The starting design is a nanobody (VHH) modelled against Cas8c/Csd1, a type I-C CRISPR-associated protein from Prevotellaceae.

Target sequence: MNKKIKIMLDESNTNQGYLCGRLFAVLDRIQELAKEKSSIHERYMNAASATPASVFPTILNLSSHHMEKLEGKKNIYEKIKQEIIDKIPAAGFPAHLDLLDQGRFFIGYYHQRQDFFTKKEKENKK

Starting nanobody: QVQLQESGGGLVMTGGSLRLSCAVSGRIFLIKAMAWFRQAPGKEREFVSGMNLLDGSTYSADSVKDRFTISRDKTKNTVYLQMNSLKPEDTAVYYCAAGETVYGDKNTREELYQYWGQGTQVTVSS

Folding the sequences together gives this model.
């Protein structure tokens, strides 16, 4: 690769692995902003990337409590969380991600996390 | 998002038994708590039994804890209330409720539930 390509969050992507990765990044970020001592990333990432149905209900429940601590930032992260949730089928989270979709989970995670910290991305509103 | 439909109410003699059912449909992955409430004529609605869907634990109001049991058939998306040793004071409209968040060990306050069924009448005669 002879030049760096800036990778941007794919907000229209409906792949389940990608969506779960994005969601995990949002929930982990909410916990960071709530200044919680526990780490969703350390405790749940391996299971979330492989068996999302087994952990996302618990992580979402934790996040509801963390969200109450965010005050002025609450609306931004609630909007992102809800946008991702709205793309989850009625059947809910996958019980298992195959190897390719586990890869897409990590791509979705890092794309979403990068988006939180990119100043120019905040000016590019939908 | 989530729909609840109660069934199984009716007339029963003192000392009898009755099993209520609550069929859950829609985006079921959103809910993390289920409960039964009841309202007798002229009285406020009161908590009866509840279930934490994240860990499967159950709990009941002191007045019914030895007689009523909440349970779930996950394959049928149905929650039950088994009512034994019924008394005239158990006469009420029984409501199924579902909540998106678990608060503490027990969700006994009706404000914590976003989804409600229409209710089913239980009448216990002498």

Numbering runs sequentially along each chain, not by an antibody scheme. In the nanobody's CDR1, Arg27 and Phe29 meet the target's helix end at Ile85 and the loop from Ile88 to Phe93. Lys32 (CDR1) and Leu54 (CDR2) rest near the target's helical Pro57, while CDR3 residues Thr101, Val102 and Tyr103 lie along Asn61, Ser64 and His65.

All structures and effects here are computed predictions, judged at the binding interface, rather than measurements.

## Step 1: F29Y

Phe29 nestles against the target's Ile88, Ala90, Gly92 and Phe93. Variant F29Y behaves in the model as a severely compromised binder. No reliable pose emerges, but a plausible reason is that this largely nonpolar patch accommodates an added hydroxyl poorly.

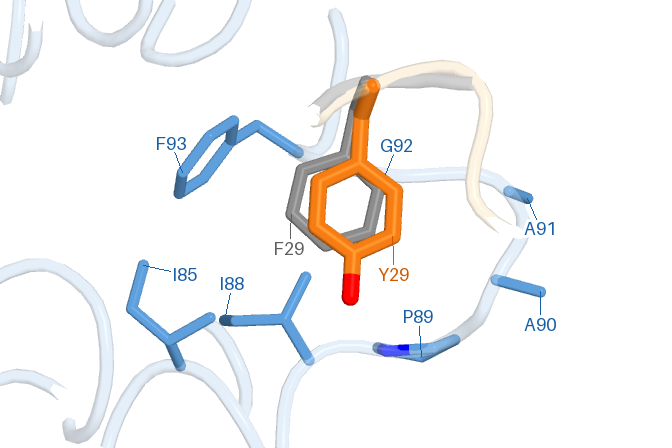
F29Y overlaid on the earlier design's pose near target Ile88, Ala90, Gly92 and Phe93, with the old side chain gray, the new one orange and target residues blue. Only one of the repeated predictions is pictured each time, with dashes for its possible hydrogen bonds; only those that persist from model to model count as bonds in the text.

## Step 2: V102A

Val102 hydrogen-bonds through its backbone to the target's Asn61 and His65. The model says V102A strengthens the interface, and it becomes the incumbent. Ala102 keeps the same bonds, so the contacts don't explain the gain. Perhaps a smaller side chain lets the loop settle more easily against the helix.

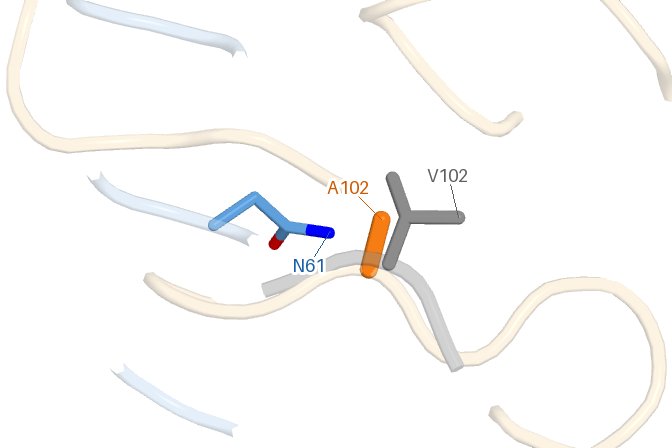
V102A beside target Asn61.

## Step 3: K32R

In the incumbent, Lys32 lies against the target's Pro57 and Asn61. K32R is expected to raise affinity, and it is carried forward alongside V102A. Arg32 touches the same residues. Its longer reach and flat guanidinium group may cover them better while keeping the positive charge.

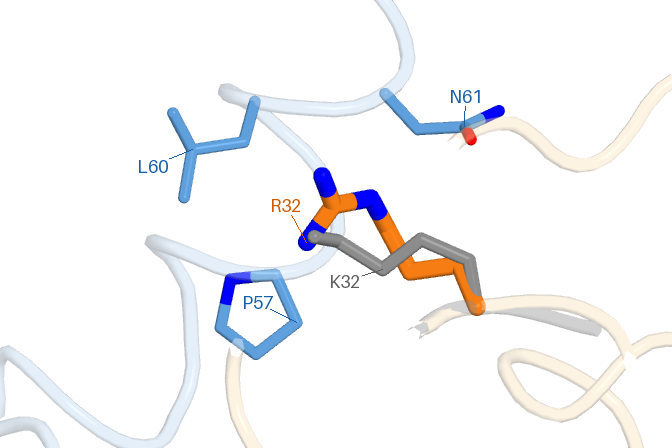
K32R beside target Pro57, Leu60 and Asn61.

## Step 4: R27F

Arg27 hydrogen-bonds to the target backbone at Ile85 and Ile88 and leans on Ala90. For predicted binding, R27F is highly detrimental. The variant cannot be placed with confidence. Arginine is well suited to donating hydrogen bonds to exposed carbonyls at a helix end, and a phenyl ring cannot take over that job.

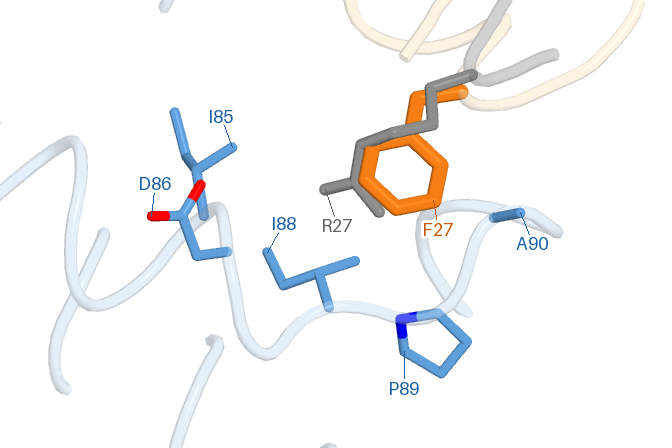
R27F near target Ile85, Asp86, Ile88 and Ala90.

## Step 5: R32Q

This mutation swaps Arg32, which covers the target's Pro57 and Asn61, for a shorter, neutral side chain. Introduced into the binder, R32Q gives a predicted affinity that is badly compromised. Gln32 still meets Asn61 but loses Pro57, suggesting that reach matters here, and possibly charge too.

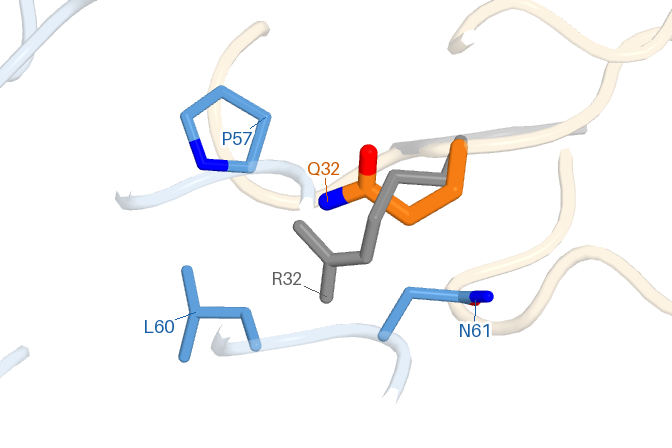
R32Q beside target Pro57, Leu60 and Asn61.

## Step 6: T101I

The incumbent's Thr101 hydrogen-bonds to the target's Ser64 and sits against both Ser64 and His65. T101I is predicted to be detrimental to binding. Ile101 keeps the packing but lacks the hydrogen bond, so the missing hydroxyl is the likely cost.

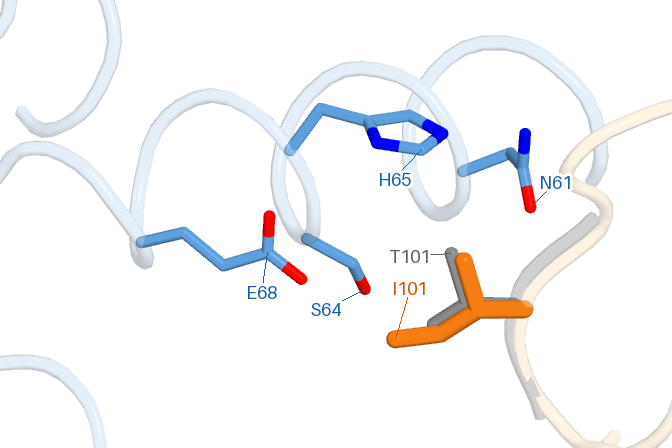
T101I near target Asn61, Ser64, His65 and Glu68.

## Step 7: R27L

Leucine replaces Arg27, the partner of the target's Ile85 and Ile88 backbone and of Ala90. Variant R27L is modelled as a much poorer binder, with no dependable pose. An aliphatic side chain fares like the aromatic one, which points to the loss of arginine's hydrogen bonds or charge as the shared problem.

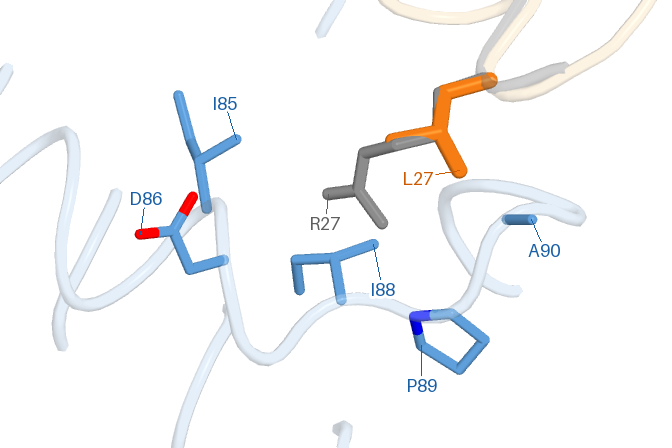
R27L overlaid on the earlier design's pose near target Ile85, Asp86, Ile88 and Ala90.

## Step 8: L30T

Leu30, in CDR1, only grazes the target's Ile85. The model says L30T weakens the interface. Thr30 grazes Ile85 too, leaving the contacts uninformative. Leucine may help shape CDR1 in a way that a smaller, more polar residue cannot.

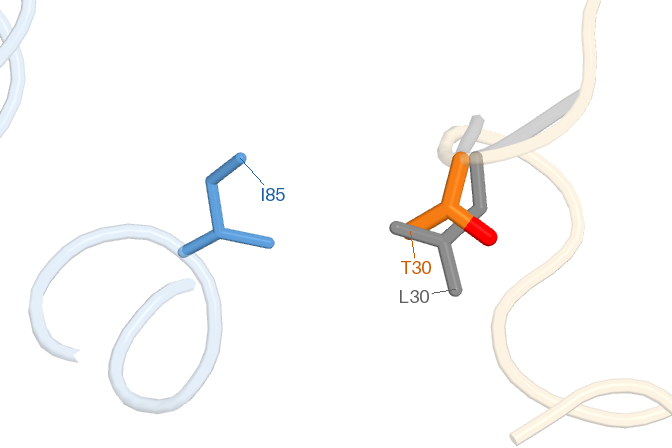
L30T near target Ile85.

## Step 9: R32W

A bulky indole takes the place of Arg32 against the target's Pro57 and Asn61. R32W is expected to lower affinity sharply, and the model finds no convincing arrangement. Aromatic rings often stack well on proline, but this site seems to prefer a long, flexible, cationic chain.

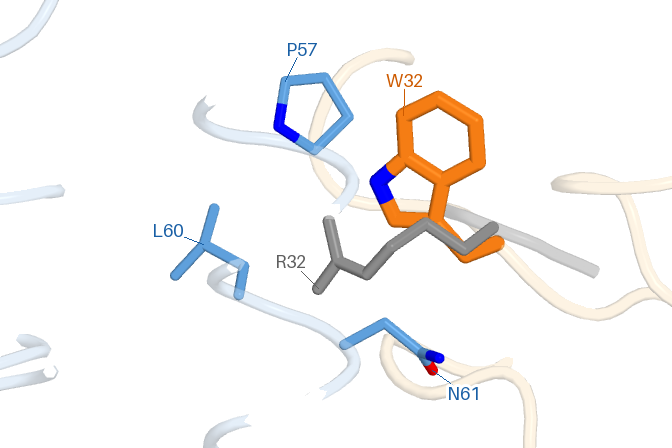
R32W near target Pro57, Leu60 and Asn61.

## Step 10: R32Y

Tyrosine offers a ring and a hydroxyl where Arg32 meets the target's Pro57 and Asn61. In the prediction, R32Y is very harmful to binding, and the pose is uncertain. Glutamine, tryptophan and tyrosine all give up the charge and reach that lysine and arginine share, and either could account for the pattern.

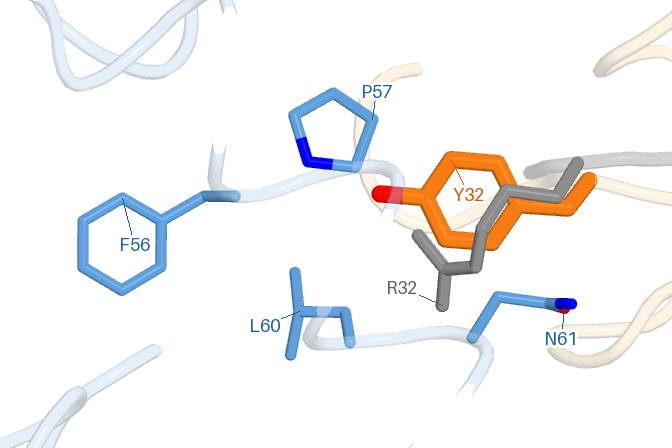
R32Y near target Phe56, Pro57, Leu60 and Asn61.

## Step 11: L30A

This mutation trims Leu30, with its light touch on the target's Ile85, to a methyl group. With L30A, computed affinity falls steeply, and no trustworthy pose remains. So slight a contact hardly explains that, which adds weight to the idea that leucine supports the loop carrying Arg27 and Phe29.

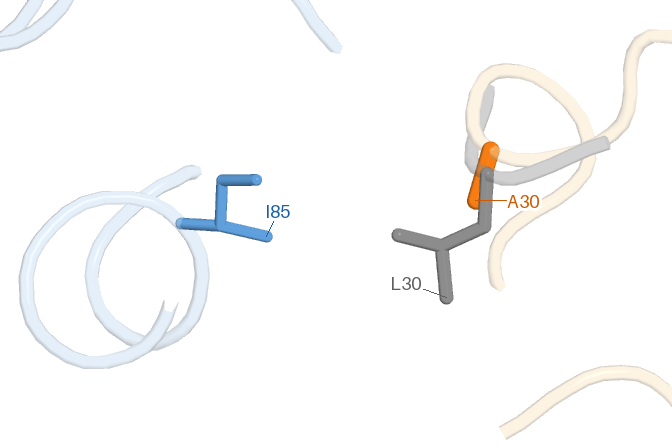
L30A overlaid on the earlier design's pose near target Ile85.

## Step 12: F29Y

F29Y returns, now on the V102A+K32R background, where Phe29 contacts the target's Ile85, Ile88, Ala90, Gly92 and Phe93. Applied to this binder, it is predicted to be strongly detrimental.

Tyr29 hydrogen-bonds to the Ile88 backbone and keeps its other contacts except Ile85. Elsewhere in the nanobody, Arg27 gains a hydrogen bond to the target's Asp86 backbone, while Arg32 loses Pro57. Fitting the hydroxyl appears to shift CDR1, and the extra hydrogen bonds do not seem to repay the lost packing.

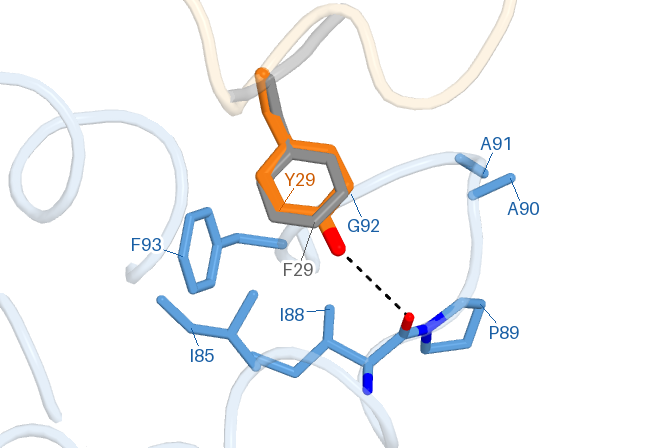
F29Y among target Ile85, Ile88, Ala90, Gly92 and Phe93.

## Step 13: T101F

Phenylalanine replaces Thr101, which bonds to the target's Ser64 and nestles against His65. Variant T101F comes out of the model as a far weaker binder, without a credible pose. Like isoleucine it lacks the hydroxyl, and its greater bulk probably crowds the helix as well.

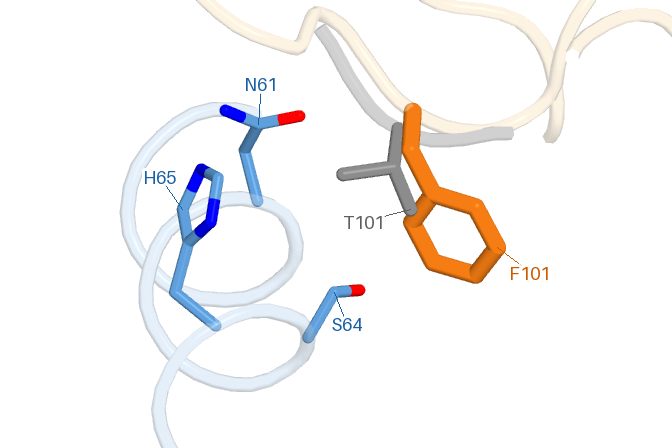
T101F near target Asn61, Ser64 and His65.

## Step 14: G26Q

Gly26, at the start of CDR1, just brushes the target's Ala90. The model says G26Q greatly weakens the interface. Gln26 brushes Ala90 as before, and the neighbouring Arg27 even gains a main-chain hydrogen bond with Ala90, so the contacts don't account for the drop. The loop may need a backbone geometry that glycine adopts most easily.

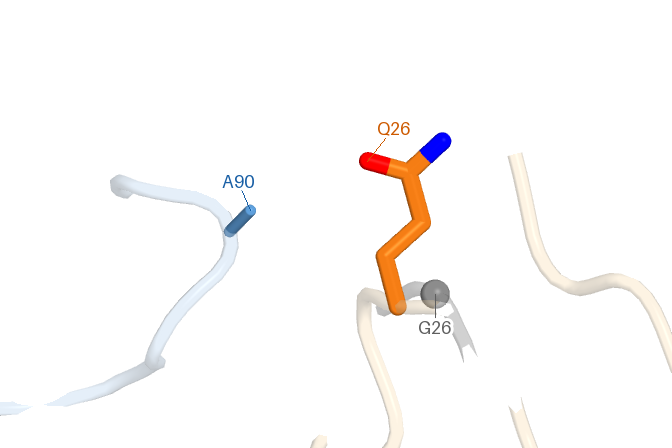
G26Q beside target Ala90.

## Step 15: L30Y

Here a larger, aromatic residue replaces Leu30 at its marginal contact with the target's Ile85. L30Y is expected to reduce affinity drastically, and the complex cannot be modelled with confidence. Smaller and larger replacements both lose ground, suggesting that leucine's particular size and shape suit this part of the loop.

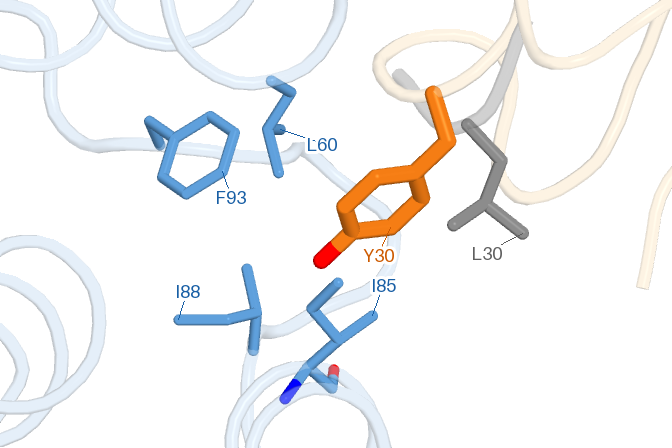
L30Y overlaid on the earlier design's pose near target Leu60, Ile85, Ile88 and Phe93.

## The resulting design

The best design overall is V102A+K32R, which is predicted to bind far better than the start and has a confidently modelled interface.

Final nanobody: QVQLQESGGGLVMTGGSLRLSCAVSGRIFLIRAMAWFRQAPGKEREFVSGMNLLDGSTYSADSVKDRFTISRDKTKNTVYLQMNSLKPEDTAVYYCAAGETAYGDKNTREELYQYWGQGTQVTVSS

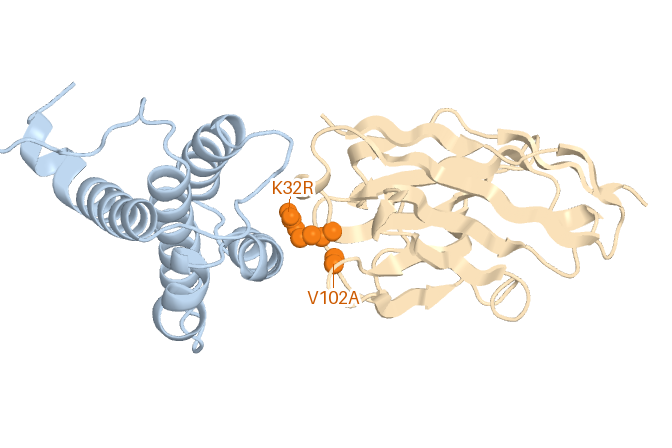
The final complex, with the target pale blue, the nanobody pale orange and the side chains that differ from the start as orange spheres.

## What this target wants

At the target's Ile85 to Phe93 stretch, the predictions favor a nanobody with Arg27 to hydrogen-bond to the backbone and Phe29 to cover the nonpolar patch. They disfavor hydrophobic replacements at 27 and an added hydroxyl at 29. Nearby, they favor keeping Gly26 and Leu30, although both hardly touch the target.

Over the target's Pro57 and Asn61, they favor a long, positive side chain at binder position 32, with arginine ahead of lysine and well ahead of glutamine or the aromatics tried. Along Asn61, Ser64 and His65, they favor the small, hydroxyl-bearing Thr101 over larger hydrophobes, and alanine over valine at 102, where the backbone does the bonding.

The binder's Leu54 (on target Pro57 and Asn61) and Tyr103 (on His65, and hydrogen-bonded to Glu68) complete the final interface, but neither is varied here, so their preferences remain open.